Biochemist: The target is an RRM domain-containing protein from Laurasiatheria: RPPDLPLEKPVPDYLPNYILFLNNLPEETNKMMLSMLFNQFPGFKEVHLVPGRHDIAFVEFENDGQARAARDALQGFKITPSHAMKITYAKK

The starting nanobody, numbered sequentially along its chain, is: QVQLQESGGGLVQAGGSLRLSCAVSGSVYIILRMDWYRQAPGKQRELVASLNMLGFTTYADSVKGRFTITRDNAKNTVYLQMNSLKPEDTAVYYCHAEILRSASSAGTYDYWGQGTQVTVSS

Backbone model:
């Protein structure tokens, strides 16, 4: 390795982040629906949809502790009995 | 503790209607999803209808167009309007809820009611 022993860089998707990445969303999911859910958690700021991708969204919080709390509370939430929402940390 | 209480079951002639209710009480922060299941004698429990807080609904094919799930958020109550009933709809109907108990909980919890009998005579 080069002269410095580099620290193992965390993959951005593993690091705590104030932005959550949602996936496995039903086709009819919209910003207002997700905002109504996430607004019930402290520190919620905004939902961002991705044009052309109905199955994903990003949710921004004031800090990573608040994002973690929401992620932990809603992990495995079944939008339908057969369809669980998946929540991870967003890539920076 | 969270409790689910069903009501509205009974005996009805084929072609008739019933409305089931399920009231949720206890320590509830968010009701994420409410479902109706049914179980006829000797059969597996099956999903009938589902409604979540985002507004998504799911219906079993056998009840589409005849049954409608709705909710009253102020009362933490879900309803199943059952129209054009058939003898095949005879079963015990169970309410189910997926609930978030607090903003800081780790995960969600599943709760079931005791069931209400629906009997459809020909």
């Amino acid at each position: 390795r080069p002269p410095d022993l580099p620290l193992e860089k965390p993959v951005p998707d593993y690091l705590p982040n104030y932005i959550l990445f949602l996936n496995n969303l039903p086709e009819e999911t919209n910003k207002m629906m997700l905002s109504m859910l996430f607004n019930q958690f402290p520190g919620f700021k905004e939902v961002h949809l991705v044009p052309g991708r109905h199955d994903i969204a990003f949710v921004e919080f004031e800090n990573d502790g608040q994002a973690r709390a929401a992620r932990d509370a809603l992990q495995g939430f079944k939008i339908t009995p057969s369809h669980a929402m998946k929540i991870t940390y967003a890539k920076k | 503790q969270v409790q689910l209480q069903e009501s509205g079951g009974g005996l009805v002639q084929a072609g008739g209607s019933l409305r089931l209710s399920c009231a949720v009480s206890g320590s509830v922060y968010i009701i994420l999803r409410m479902d109706w299941y049914r179980q006829a004698p000797g059969k597996q429990r099956e999903l009938v209808a589902s409604l979540n807080m985002l507004g998504f609904t799911t219906y079993a094919d056998s009840v589409k167009g005849r049954f409608t799930i709705t909710r009253d958020n102020a009362k933490n109550t879900v309803y199943l309007q059952m129209n054009s009933l058939k003898p095949e709809d005879t079963a015990v109907y169970y309410c189910h809820a997926e609930i978030l108990r607090s903003a800081s909980s780790a995960g969600t919890y599943d709760y079931w009611g005791q069931g209400t009998q629906v009997t459809v005579s020909s």

Structural biologist: All the structures and outcomes here come from computation, and none reflects a binding measurement.

Biochemist: A106K replaces an alanine in the binder's CDR3 that only grazes the target's Asp72. I claim the mutant is predicted to bind better than the starting design. Agree or disagree?

Structural biologist: Agree, it is predicted to bind better, and Lys106 is carried forward. The lysine also just grazes Asp72. A positive charge near an acid might help, but no salt bridge appears, so the contacts leave the gain unexplained.

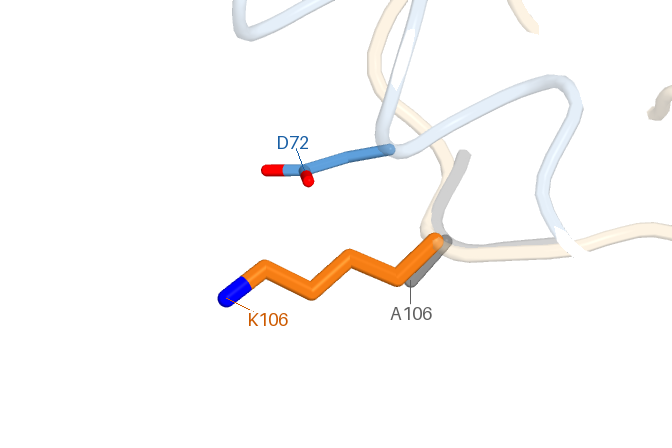
A106K beside the target's Asp72, with the old side chain gray, the new one orange and target residues blue. These views use one predicted model apiece and draw its polar contacts as dashes; the text goes by what most predictions agree on, which may be fewer bonds.

Biochemist: In CDR2, Phe56 lies against the target's Pro26, Glu28, Thr29, Met33 and Ile79. In CDR3, Gly107 makes a backbone-to-backbone hydrogen bond with the target's Asp72. True or false: F56Y/G107A would boost predicted affinity over the best design so far.

Structural biologist: False; predicted affinity drops sharply, and the mutant cannot be placed reliably. The added hydroxyl may crowd the ring's site, or the added methyl may disturb the backbone pairing, but I cannot separate the two.

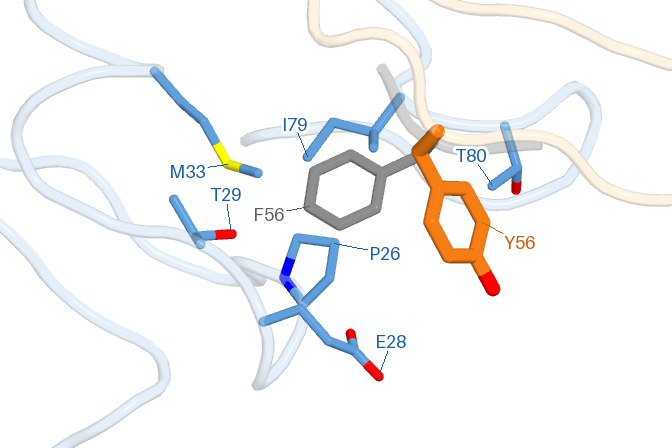
F56Y, overlaid on the earlier design's pose, with the target's Pro26, Glu28, Thr29, Met33, Ile79 and Thr80.

Biochemist: Tyr29 in CDR1 hydrogen-bonds to the backbone of the target's Gln40. In CDR3, Ala103 brushes the target's Phe41, Pro42, Ala69 and Ala73, while Tyr109 has no consistent contact. How does Y29F/A103P/Y109L affect recognition?

Structural biologist: Predicted recognition improves, and all three mutations stay. Phe29 trades the hydrogen bond for packing against Gln40 and Phe41, Pro103 rests on Pro42, and Leu109 remains uninvolved. Elsewhere, the binder's Asn52 and Leu54 gain contact with the target's Phe77, and Leu54 with Ile79, while the binder's Arg33, Leu47 and Glu98 lose contacts. Better nonpolar packing and a stiffer loop could contribute, though no single mutation can take the credit.

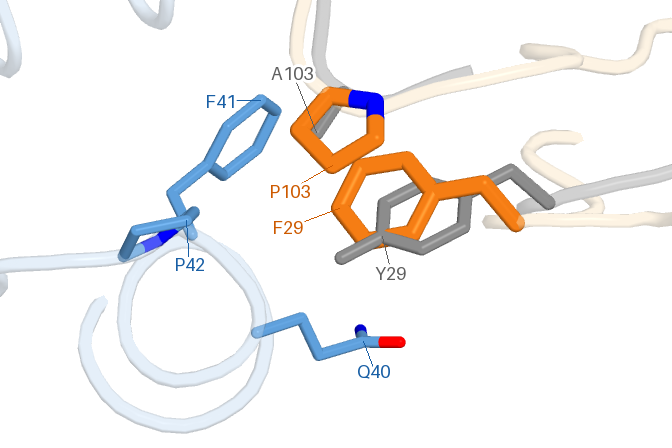
A103P and Y29F with the target's Gln40, Phe41 and Pro42.

Biochemist: Leu54 in CDR2 now nestles among the target's Met33, Leu37, Phe77 and Ile79. Assess whether L54E damages binding.

Structural biologist: It does; predicted binding suffers badly, with no trustworthy arrangement of the complex. Those neighbors are all hydrophobic, so a carboxylate would probably give up its water without finding a partner.

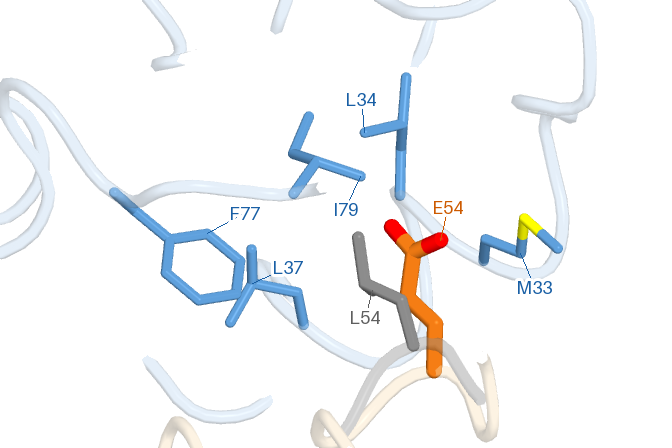
L54E, overlaid on the earlier design's pose, with the target's Met33, Leu34, Leu37, Phe77 and Ile79.

Biochemist: Asn52, also in CDR2, touches the target's Phe77 and hydrogen-bonds to the backbone of its Ile79. Suppose I claim that N52H beats the best design so far. Do you agree?

Structural biologist: I disagree; it is predicted to bind far worse, and its placement is uncertain. Histidine can form hydrogen bonds too, but its ring probably cannot reproduce the fit of the small amide against this target loop.

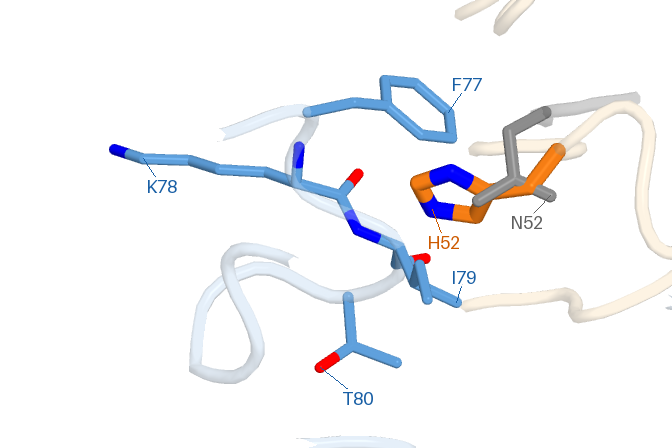
N52H with the target's Phe77, Lys78, Ile79 and Thr80.

Biochemist: Ile30 in CDR1 sits against the target's Gln40 and Phe41, and the binder's Pro103 against Pro42. True or false: I30T/P103V would raise affinity.

Structural biologist: False; computed affinity falls steeply, and no dependable binding geometry emerges. Threonine offers less nonpolar surface, and valine removes proline's restraint on the loop. Either or both could be responsible.

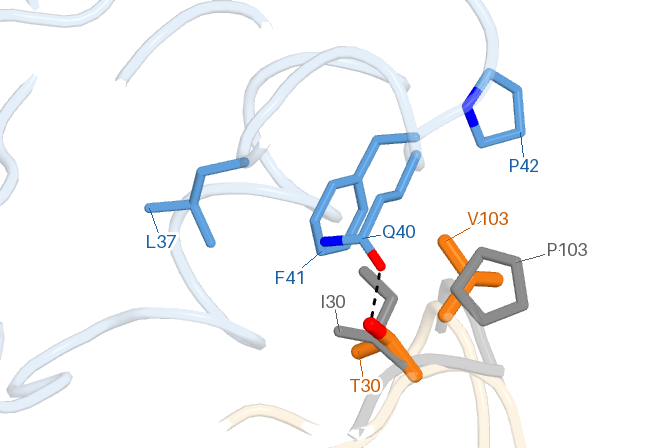
P103V and I30T with the target's Leu37, Gln40, Phe41 and Pro42.

Biochemist: Leu32 in CDR1 contacts the target's Leu74 and Phe77, Leu54 occupies its hydrophobic patch, and Gly107 pairs with the target's Asp72. Help me understand what L32K/L54I/G107Y does to recognition.

Structural biologist: Recognition suffers heavily in the prediction. Lys32 swaps its packing for a hydrogen bond to the backbone of the target's Ala73. Ile54 keeps Leu37, Phe77 and Ile79 but misses Met33, and Tyr107 has no lasting contact. The new bond seems poor compensation, although the blame cannot be divided.

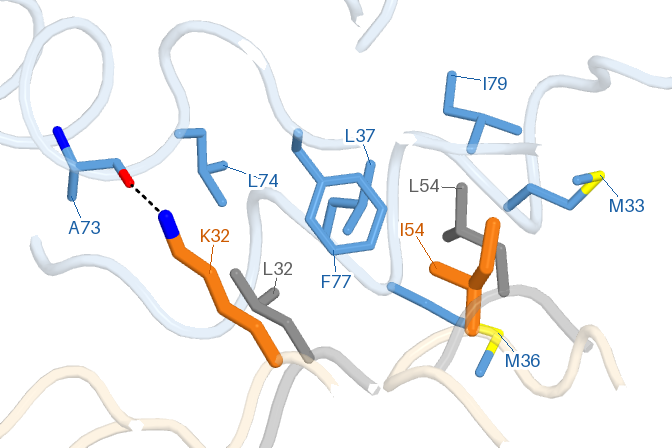
L54I and L32K with the target's Met33, Met36, Leu37, Ala73, Leu74, Phe77 and Ile79.

Biochemist: Ser105 in CDR3 skims the target's Ala69, Asp72 and Ala73, near the backbone bond from Gly107. Does S105F/G107I damage binding?

Structural biologist: It does; modelled binding is far worse, and the mutant finds no convincing position. Two bulky side chains may keep CDR3 from lying close against that target helix.

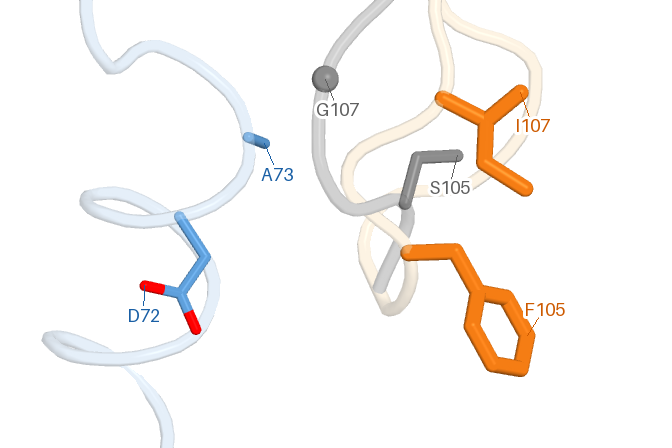
S105F and G107I with the target's Asp72 and Ala73.

Biochemist: The binder's Phe29 and Ile30 both lean on the target's Gln40 and Phe41, and Leu54 on Met33, Leu37, Phe77 and Ile79. My claim is that F29L/I30V/L54V makes a better binder. Agree or disagree?

Structural biologist: Disagree; it is predicted to bind much worse, with no reliable docking. Each replacement is hydrophobic but smaller, so together they may leave too little surface to fill the interface.

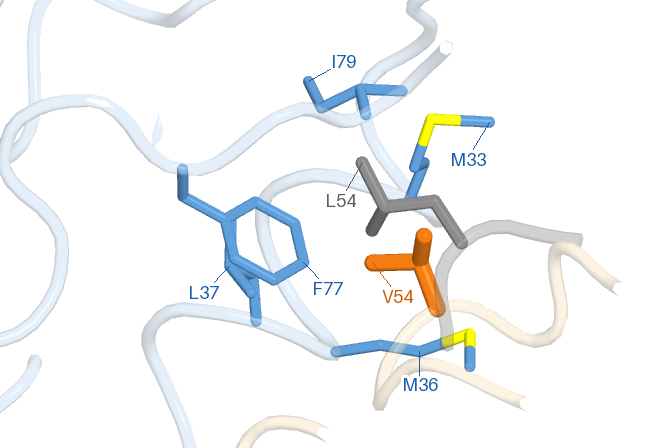
L54V with the target's Met33, Met36, Leu37, Phe77 and Ile79.

Biochemist: Met53 in CDR2 touches the target's Leu37, while Thr108 in CDR3 makes no persistent contact. True or false: M53I/T108G would boost affinity.

Structural biologist: True, predicted affinity goes up, and this becomes the best design so far. Ile53 reaches the target's Phe77 as well as Leu37. Gly108 brushes the target's Ala73, and Gly107 gains a backbone bond to that alanine. The binder's Leu32 loses Leu74, while Lys106 is no longer close to the target's like-charged Arg68. Extra packing and a more pliable CDR3 are both plausible causes.

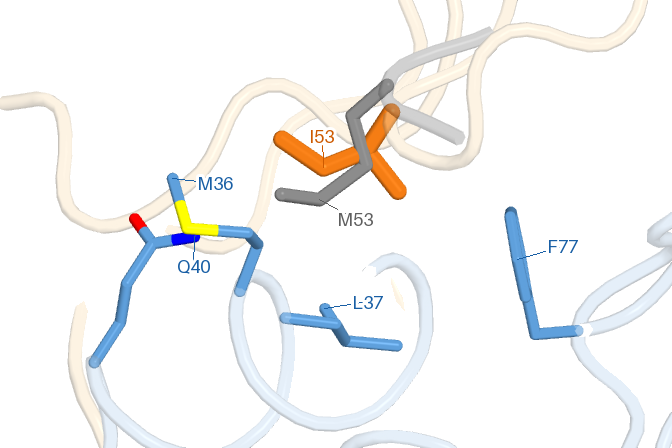
M53I with the target's Met36, Leu37, Gln40 and Phe77.

Biochemist: Leu100 in CDR3 rests on the target's Ala73. What is the effect of L100V on recognition?

Structural biologist: Predicted recognition suffers greatly. The shorter valine hardly reaches Ala73, and the backbone bond from Gly107 to Ala73 disappears. Leucine's length may both cover the helix and help position the loop.

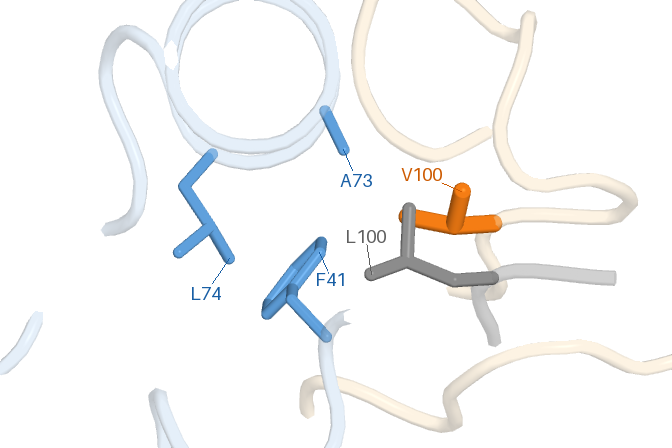
L100V with the target's Phe41, Ala73 and Leu74.

Biochemist: The binder's Ile53 lies against the target's Leu37 and Phe77. Assess whether I53W harms binding.

Structural biologist: It does; computed binding is far worse. Trp53 keeps Leu37 but exchanges Phe77 for Gln40, and the binder's Asn52 gains a hydrogen bond to the backbone of the target's Lys78. The indole may be too large to settle where isoleucine fits.

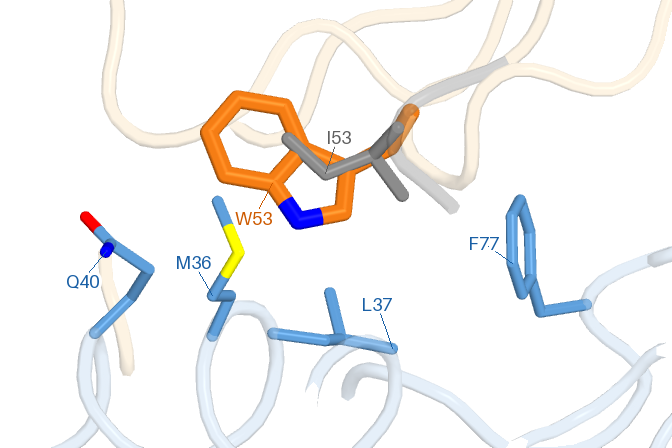
I53W with the target's Met36, Leu37, Gln40 and Phe77.

Biochemist: Thr58 in CDR2 has only a glancing contact with the target's Pro81. I claim T58D improves on the best design so far. Agree or disagree?

Structural biologist: Disagree; the prediction is about equal, and Thr58 stays. Aspartate makes the same faint contact, suggesting a peripheral position where a charge can remain in water.

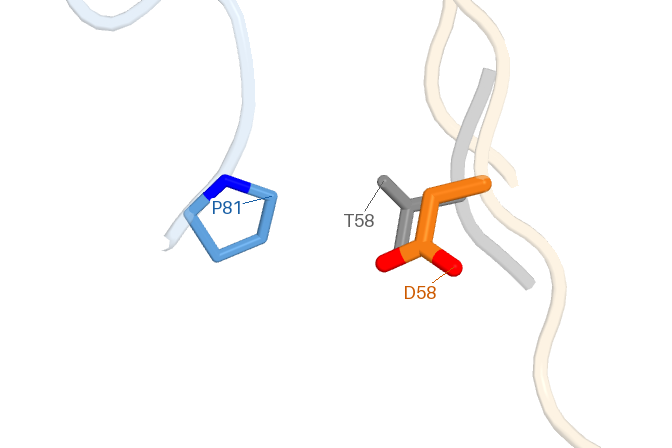
T58D with the target's Pro81.

Biochemist: The backbone of the binder's Gly107 now bonds with both Asp72 and Ala73 of the target. True or false: G107I alone would increase affinity.

Structural biologist: False; expected affinity goes far down. Ile107 loses both bonds and makes no stable contact instead. Glycine probably permits a close approach or backbone shape that a side chain hinders, which would also fit the alanine and tyrosine mutants.

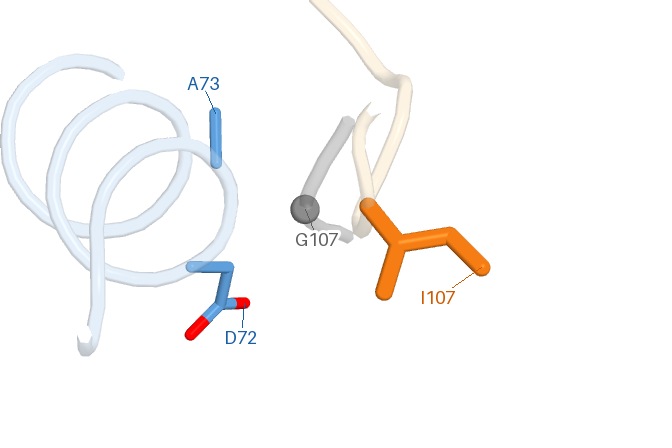
G107I with the target's Asp72 and Ala73.

Biochemist: L32R/G107E replaces that same glycine, along with the CDR1 leucine touching the target's Phe77. How is recognition affected?

Structural biologist: It suffers severely in the prediction, and the complex has no credible arrangement. Arginine brings charge to a nonpolar site, and glutamate might repel the target's Asp72, but losing the glycine could be enough by itself.

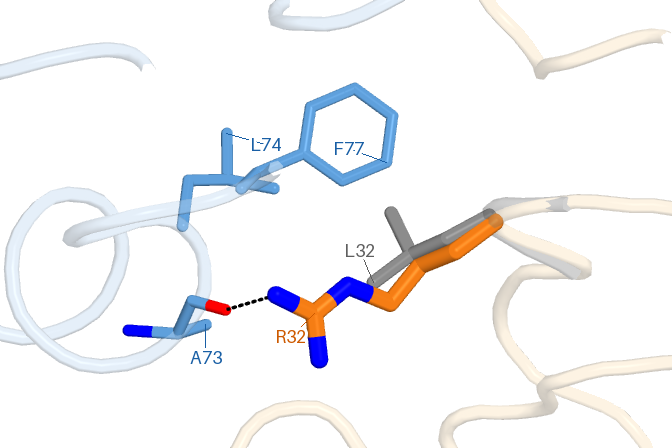
L32R with the target's Ala73, Leu74 and Phe77.

Biochemist: Consider L32A alone, again at the binder's contact with the target's Phe77. Does it damage binding?

Structural biologist: It does; predicted binding suffers a great deal. Ala32 still touches Phe77, so the contacts alone do not explain it. Perhaps leucine fills space or supports neighboring loops in a way that a methyl cannot.

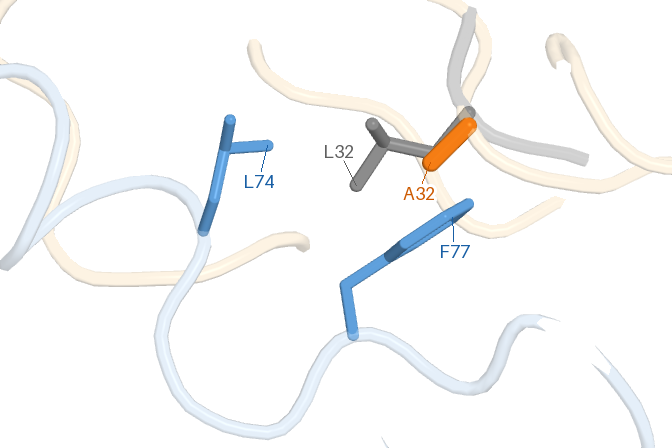
L32A with the target's Leu74 and Phe77.

Biochemist: The binder's Ile30 meets the target's Gln40 and Phe41, Leu32 meets Phe77, and Phe56 now spans Pro26, Glu28, Met33, Ile79 and Thr80. I claim I30V/L32F/F56T binds better. Do you agree?

Structural biologist: No; it is predicted to bind far worse. Phe32 adds Leu74, but Val30 loses Phe41, and Thr56 retains only a faint touch on Ile79. Neighboring contacts shift too, with the binder's Ile53 leaving the target's Leu37. Losing the broad ring at 56 is a likely contributor, though it is not isolated here.

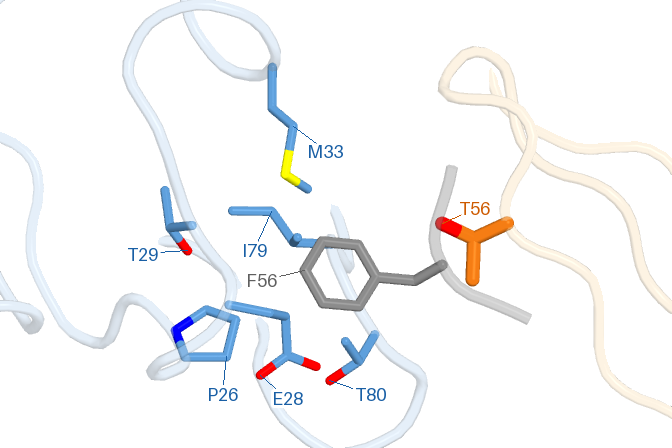
F56T with the target's Pro26, Glu28, Thr29, Met33, Ile79 and Thr80.

Biochemist: I30V/N52L changes the isoleucine beside the target's Gln40 and Phe41, and the asparagine that touches its Phe77 and bonds to its Ile79 backbone. True or false: affinity would rise.

Structural biologist: False; modelled affinity plunges. Val30 keeps both neighbors, while Leu52 lies against Ile79 and Thr80 without the hydrogen bond. The binder's Leu54 leaves the target's Phe77 and picks up Leu34 and Met85, and Gly107 loses its backbone bonds. Asn52 may hold the whole binder in register, although the valine could share the blame.

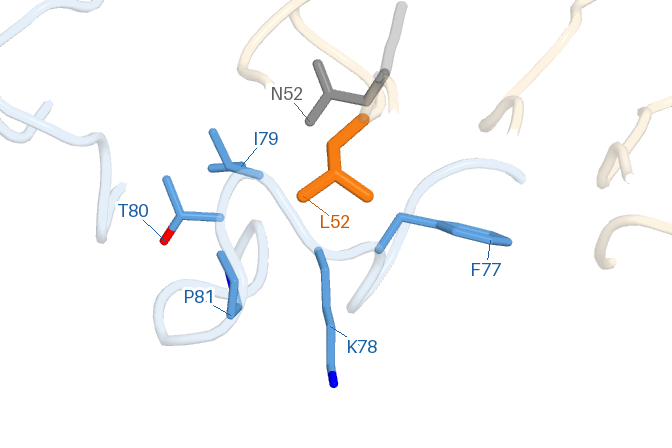
N52L with the target's Phe77, Lys78, Ile79, Thr80 and Pro81.

Biochemist: Which design is best overall?

Structural biologist: The one carrying Y29F/M53I/A103P/A106K/T108G/Y109L. It has a confidently modelled interface and is predicted to bind far better than the starting design. Its sequence is: QVQLQESGGGLVQAGGSLRLSCAVSGSVFIILRMDWYRQAPGKQRELVASLNILGFTTYADSVKGRFTITRDNAKNTVYLQMNSLKPEDTAVYYCHAEILRSPSSKGGLDYWGQGTQVTVSS

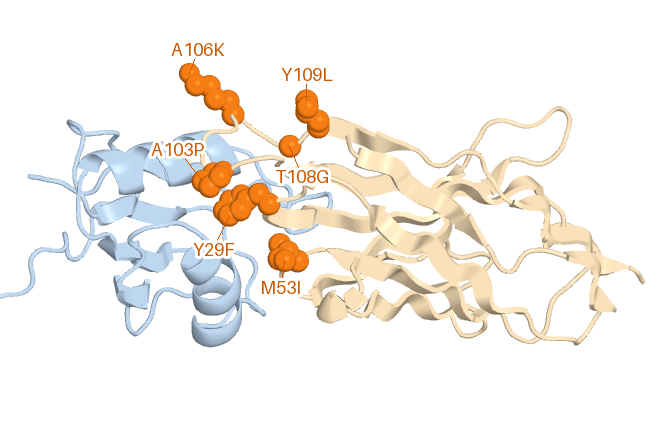
The whole final complex, with the target pale blue, the binder pale orange and side chains that differ from the start as orange spheres.

Biochemist: What does this target want from a binder?

Structural biologist: The predictions favor well-fitted hydrophobic side chains over the target's Met33, Leu37, Phe77 and Ile79, supplied by Leu32, Ile53, Leu54 and Phe56. Beside them, they favor Asn52, a small amide that bonds to the target's Ile79 backbone. The binder's Phe29, Ile30 and Pro103 cover the target's Gln40 to Pro42, though their individual contributions are unresolved.

At the target helix bearing Asp72 and Ala73, the predictions favor leucine at binder position 100 and a closely approaching CDR3. There Gly107 bonds backbone to backbone with both residues, and Ser105 with Ala73.

They disfavor charge in the hydrophobic patch, shortening Leu32 or Leu100, tryptophan at 53, and replacing Asn52 or Gly107. Charge appears acceptable at the rim, at binder positions 58 and 106.